The binder covers a surface of the rhodanese domain of YibN, an uncharacterized Escherichia coli protein, where largely hydrophobic strands are bordered by helices and loops bearing several acidic side chains. The binder is a 75-residue minibinder.

Target sequence: NKEDAVVVDLRQRDDFRKGHIAGSINLLPSEIKANNVGELEKHKDKPVIVVDGSGMQCQEPANALTKAGFAQVFVLKEGVAGWAGENLPLVRGK

Starting binder sequence: SLRRAFRIYRRFEPTNPGSSAAARAFLAVLFLRQQGLPELVRAARRIERALERLERRGYSAEEALEIVERYLESQ

All structures and binding outcomes here are computed predictions, not laboratory measurements. Each substitution is made in the binder and judged against the running best, which at first is the starting design.

## Trial 1: L37I

Problem: Binder Leu37, in a loop, rests against target Pro89. Would the L37I variant be predicted to bind more weakly than the running best, or more strongly?

Solution: Probably neither; the two are roughly equal, and leucine stays. Isoleucine still meets Pro89, though binder Glu13 loses contact with target Lys77. Either branched hydrophobic side chain seems to serve.

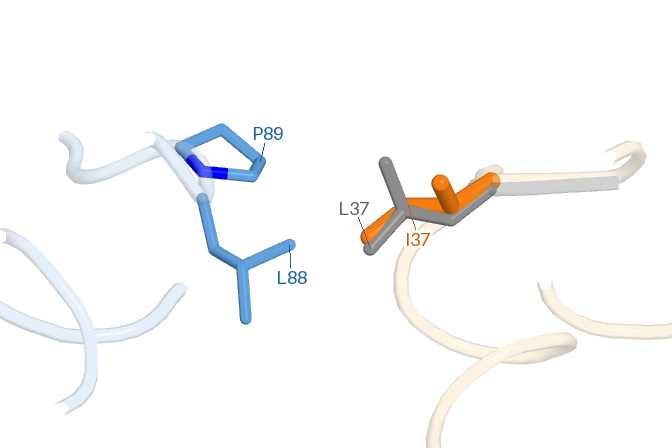
L37I is shown with the old side chain in gray, the new one in orange, and target Leu88 and Pro89 in blue. These views use one predicted model apiece and draw its polar contacts as dashes; only those that persist from model to model count as bonds in the text.

## Trial 2: S19I

Problem: Binder Ser19 sits in a loop and makes no lasting contact with the target. If only variants with better predicted binding qualify, does S19I?

Solution: It qualifies; predicted binding goes up, and S19I joins the running best. Isoleucine makes no lasting target contact in this model either, so the contacts do not explain the gain.

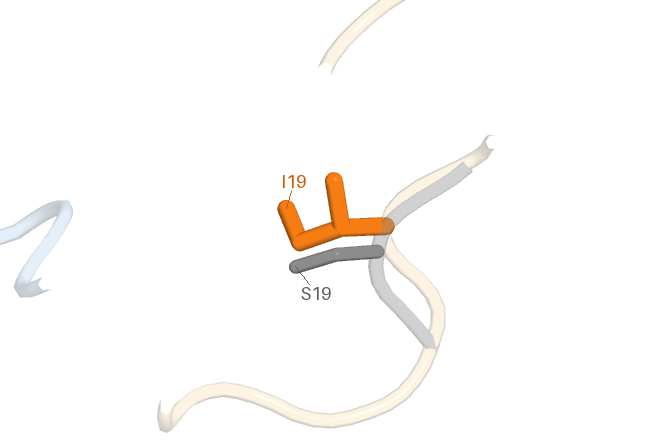
S19I is shown with no target residue near enough to draw.

## Trial 3: Q35K

Problem: Gln35, in the binder's second helix, hydrogen-bonds to the backbone of target Ala22 and lies against target Trp83. True or false: relative to the running best, Q35K is expected to favor binding.

Solution: False; it is predicted to disfavor binding severely and is dropped. Lysine keeps the Trp83 contact but loses the hydrogen bond, while binder Leu30 and Leu37 part from target Glu3 and Pro89, respectively. Trading a backbone hydrogen bond for a charge in fairly nonpolar surroundings is probably costly.

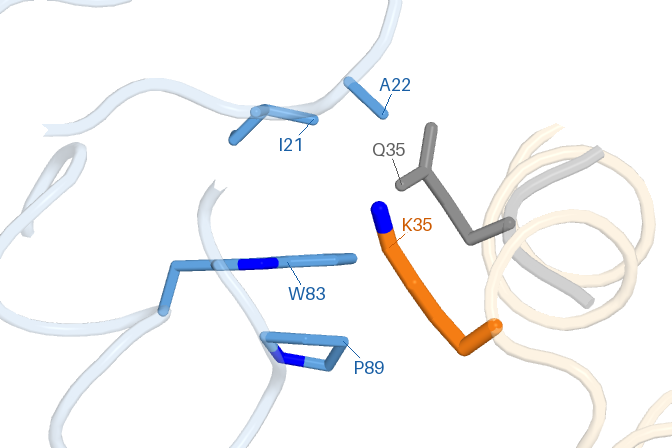
Q35K is shown with target Ile21, Ala22, Trp83 and Pro89.

## Trial 4: L37E

Problem: L37E puts an acid in the binder loop where leucine touches target Pro89. Is this variant predicted to bind less or more avidly than the running best?

Solution: Less avidly, so leucine stays. Glutamate touches target Leu88 instead of Pro89, and binder Gln34 no longer nestles against target Ala5. A carboxylate is likely a poor match for this nonpolar patch.

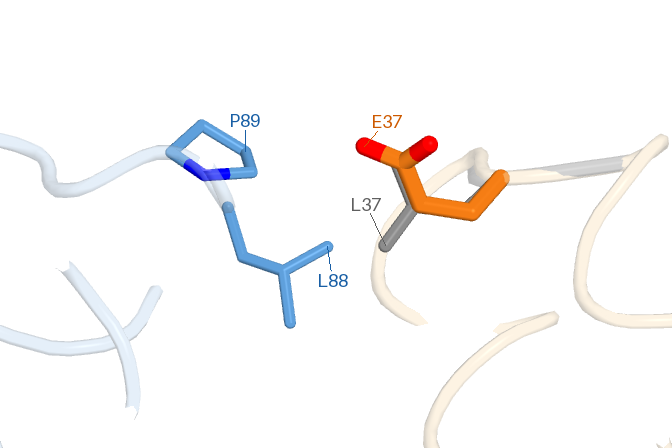
L37E is shown beside target Leu88 and Pro89.

## Trial 5: Q34M

Problem: Gln34, in the binder's second helix, contacts target Asp4 and Ala5 and hydrogen-bonds to the latter's backbone. Would Q34M make predicted binding weaker or stronger than that of the running best?

Solution: Weaker, most likely, so glutamine stays. Methionine touches the same residues but lacks the amide that forms the hydrogen bond, which probably accounts for the decline.

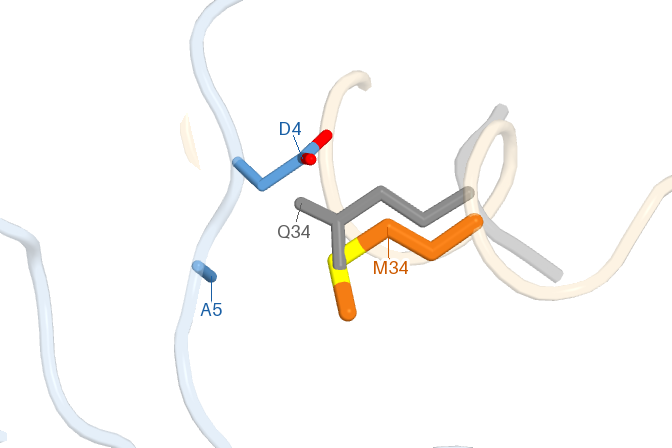
Q34M is shown with target Asp4 and Ala5.

## Trial 6: R4E

Problem: Arg4, in the binder's first helix, forms a salt bridge with target Glu86 and hydrogen-bonds to its backbone. The budget covers only variants expected to improve binding. Does R4E qualify?

Solution: It does not; predicted binding goes down. Those interactions vanish, the new glutamate sits near Glu86, and binder Ile8 also loses touch with that target residue. Repulsion between like charges is a likely cause.

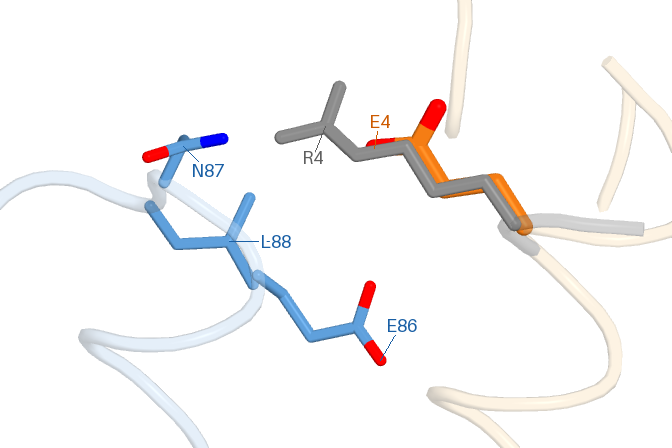
R4E is shown near target Glu86, Asn87 and Leu88.

## Trial 7: L37M

Problem: Binder Leu37 reaches from its loop to target Pro89. True or false: L37M would improve on the predicted binding of the running best.

Solution: False; modelled binding weakens, and leucine stays. Methionine touches target Leu88 as well as Pro89, so wider contact is no guarantee of improvement. The site may prefer compact, branched hydrophobic groups to a flexible chain.

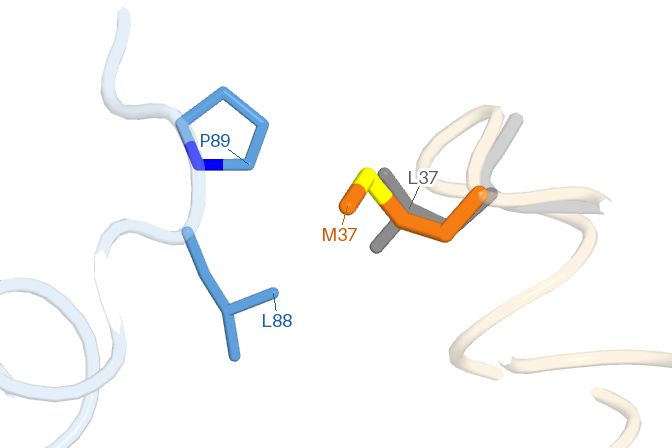
L37M is shown beside target Leu88 and Pro89.

## Trial 8: L27A

Problem: Leu27, in the binder's second helix, lies against target Pro47 and Phe74. Is the L27A variant expected to bind less or more avidly than the running best?

Solution: More avidly, and L27A is carried forward. Alanine keeps those contacts. Binder Thr15 gains a hydrogen bond to target Thr66, and binder Arg24 and Leu30 now reach target Phe74 and Pro47, respectively. The smaller side chain may let the helix settle more snugly.

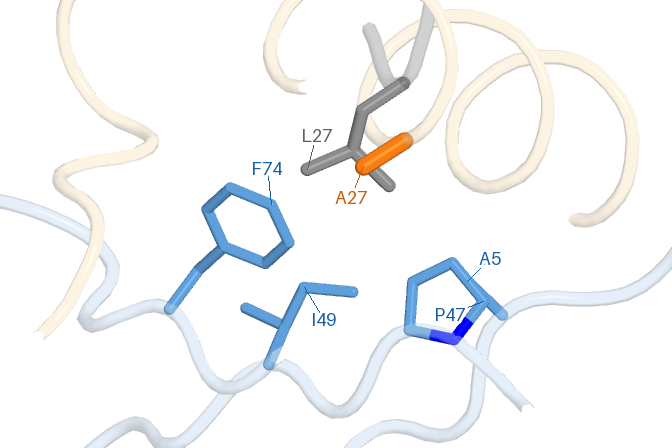
L27A is shown with target Ala5, Pro47, Ile49 and Phe74.

## Trial 9: A27T

Problem: Binder Ala27 now occupies that helical site by target Pro47 and Phe74. Would the A27T variant be predicted to bind more weakly than the running best, or more strongly?

Solution: Probably neither; they come out about level, and alanine stays. Threonine adds contact with target Ile49, but binder Leu30 and Leu32 part from target Pro47 and Trp83, respectively. Gain and losses may cancel.

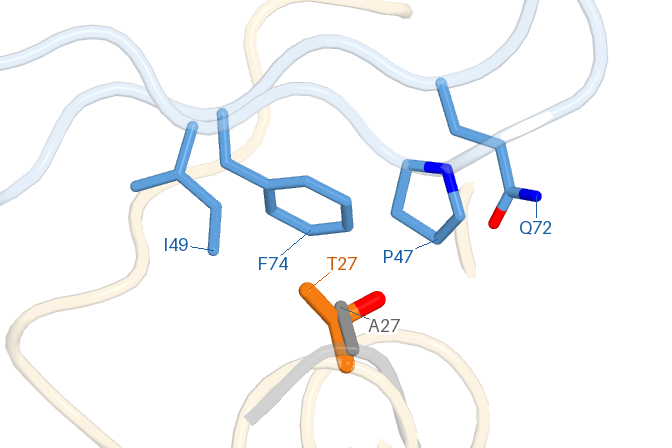
A27T is shown with target Pro47, Ile49, Gln72 and Phe74.

## Trial 10: P14V

Problem: Pro14, in the binder's strand, rests on target Phe74. Does P14V qualify as an improvement in predicted binding?

Solution: It does not; predicted binding falls sharply, and proline stays. Valine still touches Phe74, so the contacts leave the loss unexplained. Proline's ring may hold the backbone in a shape that helps its neighbors pair with the target's strand.

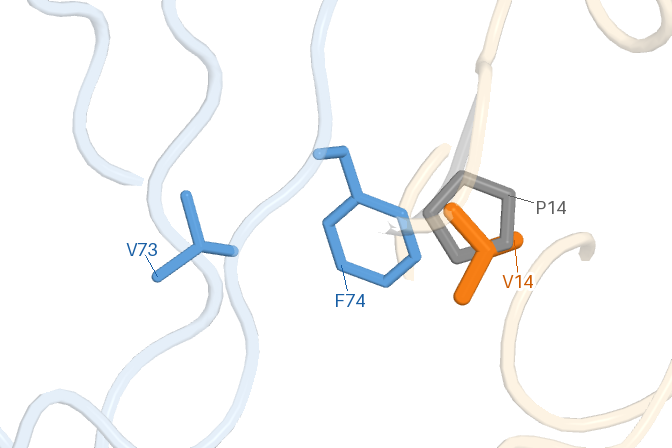
P14V is shown against target Val73 and Phe74.

## Trial 11: T15V

Problem: Binder Thr15, in the loop after the strand, touches target Val73 and hydrogen-bonds to its backbone and to target Thr66. True or false: relative to the running best, T15V is predicted to favor binding.

Solution: True, and T15V is carried forward. Valine gives up the hydroxyl's hydrogen bonds but keeps the backbone pairing with Val73, and it fits against target Ala62, Asn63, Thr66, Val73 and Phe74. Binder Asn16 also meets target Thr66, while binder Leu30 leaves target Asp4. Nonpolar packing in this niche seems to be worth more than the hydroxyl.

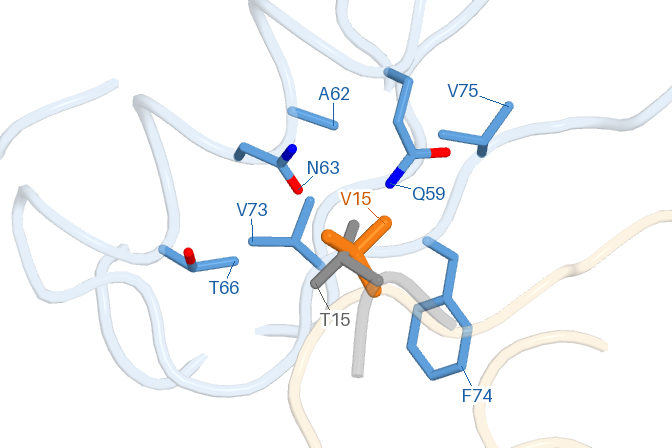
T15V is shown among target residues including Ala62, Asn63, Thr66, Val73 and Phe74.

## Trial 12: Q35Y

Problem: Binder Gln35 extends from the second helix to touch target Trp83 and hydrogen-bond to the backbone of target Ala22. Is the Q35Y variant modelled to bind less or more avidly than the running best?

Solution: About equally avidly, so glutamine stays. Tyrosine preserves these interactions and adds packing against target Ile21 and Ala22, though binder Gln34 and Leu37 lose packing against target Ala5 and Trp83, respectively. The contrast with lysine suggests that the hydrogen bond matters more than size.

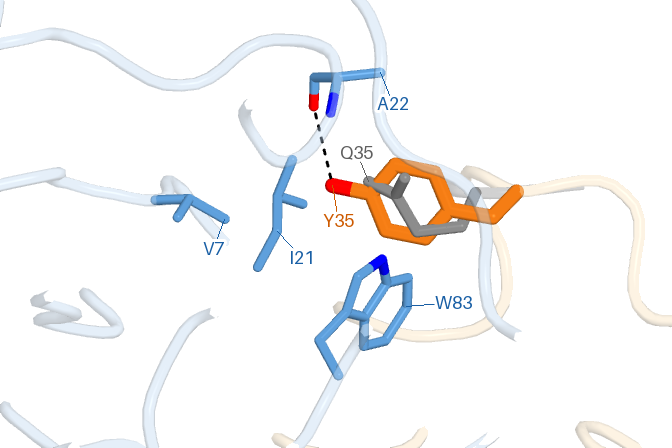
Q35Y is shown with target Val7, Ile21, Ala22 and Trp83.

## Trial 13: I8K

Problem: Ile8, in the binder's first helix, leans on target Leu88. Would I8K make predicted binding weaker or stronger than that of the running best?

Solution: Weaker, most likely, so isoleucine stays. Lysine trades the Leu88 contact for a salt bridge with target Glu86. Binder Arg4 and Arg7 lose their own bridges to Glu86, and Arg4 its hydrogen bond too. The new charge apparently competes for a partner that is already engaged.

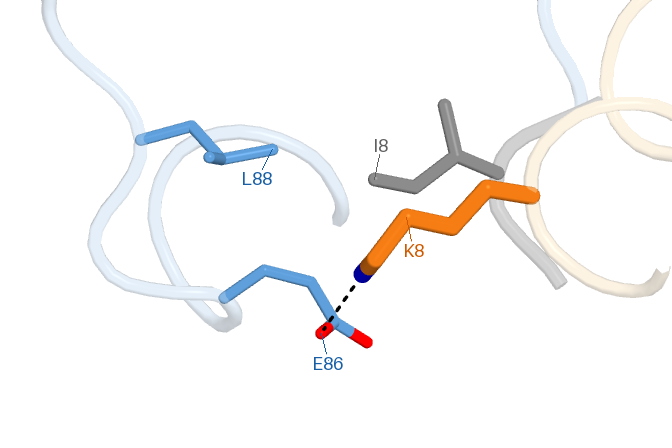
I8K is shown near target Glu86 and Leu88.

## Trial 14: F31V

Problem: Phe31, in the binder's second helix, contacts target Val7, Ile21 and Trp83. With room only for variants that raise predicted binding, does F31V qualify?

Solution: It qualifies; predicted binding rises, and F31V joins the running best. Valine touches target Val7, Ile49 and Trp83. Binder Asn16 gains contact with target Ala71, and binder Leu30 with target Asp4 and Ala5. In exchange, binder Arg4 loses its salt bridge, and binder Leu32 and Gln34 part from target Trp83 and Asp4, respectively. As at position 27, less bulk may seat the helix better.

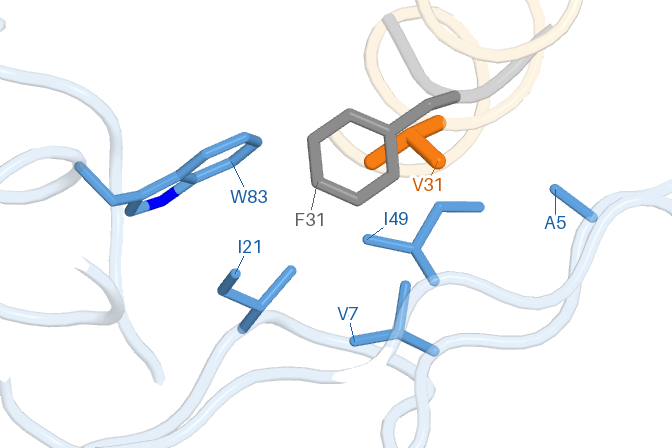
F31V is shown with target Ala5, Val7, Ile21, Ile49 and Trp83.

## Trial 15: R11Q

Problem: Arg11, in the binder's first helix, forms salt bridges with target Glu78 and Glu86, touches target Lys77 and Gly82, and hydrogen-bonds to the Lys77 backbone. True or false: relative to the running best, R11Q is expected to favor binding.

Solution: False; predicted binding is essentially unaffected, and arginine stays. Glutamine keeps only the backbone-to-backbone hydrogen bond with Lys77. The lost salt bridges apparently contribute little overall, perhaps because water competes for the charges.

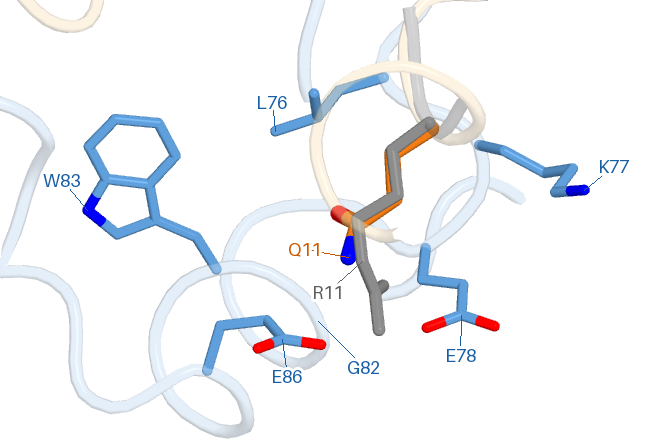
R11Q is shown among target residues including Lys77, Glu78, Gly82 and Glu86.

## Trial 16: F26R

Problem: Phe26, in the binder's second helix, only grazes target Glu3. Is the F26R variant predicted to bind less or more avidly than the running best?

Solution: About equally avidly, so phenylalanine stays. Arginine forms a salt bridge with Glu3, and binder Gln35 gains contact with target Pro89. A charge pair at the rim may only just repay the cost of shedding water.

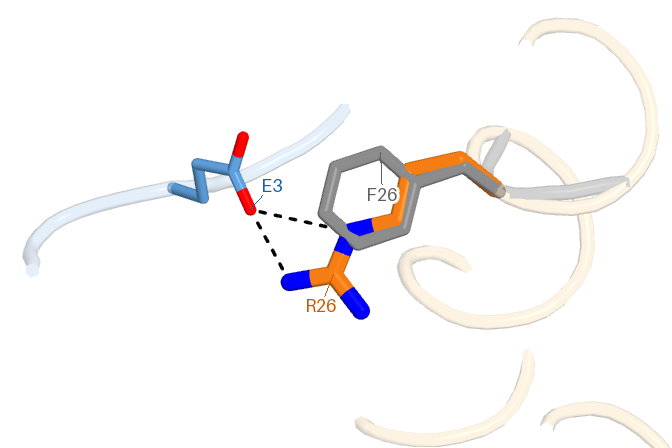
F26R is shown beside target Glu3.

## Trial 17: E66R

Problem: Glu66, in the binder's fourth helix, has no persistent contact with the target. Would the E66R variant be expected to bind more weakly than the running best, or more strongly?

Solution: Probably neither; they are roughly equal, and glutamate stays. Arginine finds no target partner either, so the position is probably too remote for its charge to matter.

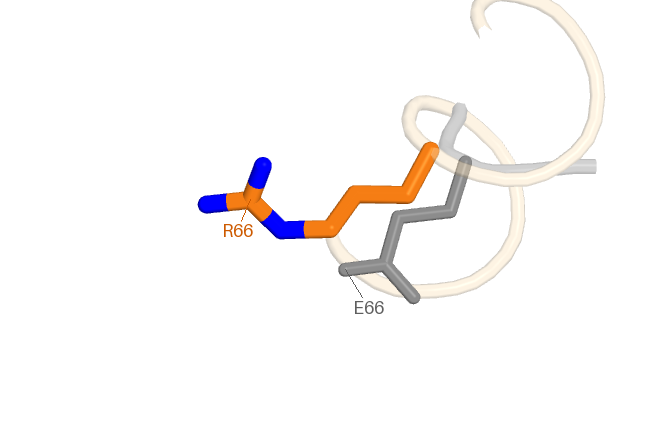
E66R is shown with no target residue within drawing range.

## Trial 18: R33Y

Problem: Arg33, in the binder's second helix, hydrogen-bonds to the backbone of target Glu3. If a variant must improve predicted binding to qualify, does R33Y?

Solution: It does not; predicted binding is flat, and arginine stays. Tyrosine has no consistent contact with the target, which suggests that this peripheral hydrogen bond is dispensable.

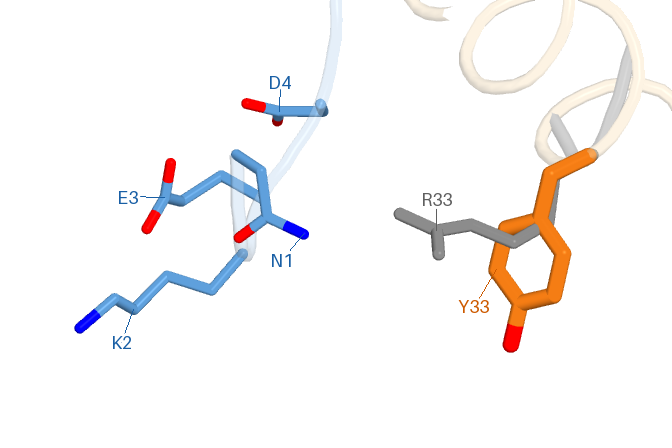
R33Y is shown near target Asn1, Lys2, Glu3 and Asp4.

## The overall best

The best design carries S19I+L27A+T15V+F31V. Its predicted binding is far better than that of the starting design, and its interface is modelled with confidence.

Final binder sequence: SLRRAFRIYRRFEPVNPGISAAARAFAAVLVLRQQGLPELVRAARRIERALERLERRGYSAEEALEIVERYLESQ

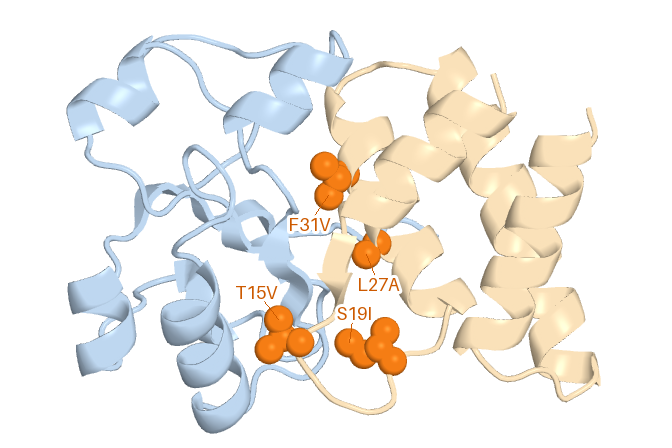
The whole complex is shown with the target in pale blue, the binder in pale orange, and the side chains that differ from the start as orange spheres.

## What this target wants from a binder

The predictions favor a binder whose backbone, at positions 11, 13 and 15, pairs with target Lys77, Val75 and Val73. Along this stretch they prefer proline to valine at 14, and valine to threonine at 15. Binder Phe12 covers target Ile49 and Leu76, though no trial tests it. Isoleucine is favored over serine at 19 for unclear reasons; it touches target Phe74 in the final model.

On the binder's second helix, the predictions favor modest side chains facing the hydrophobic surface: alanine or threonine at 27 and valine at 31. They also favor side chains that hydrogen-bond to the target's backbone, namely glutamine at 34 and glutamine or tyrosine at 35. Near target Glu86, Leu88 and Pro89, the preferred binder residues are arginine at 4, isoleucine at 8, and leucine or isoleucine at 37.

The predictions weigh most heavily against valine at binder position 14 and lysine at 35, and also against glutamate at 4 or 37, lysine at 8, and methionine at 34 or 37. The charge changes tried at 11, 26, 33 and 66 make little difference. Overall, the models favor well-fitted nonpolar packing and the backbone-directed hydrogen bonds from 34 and 35 over additional salt bridges.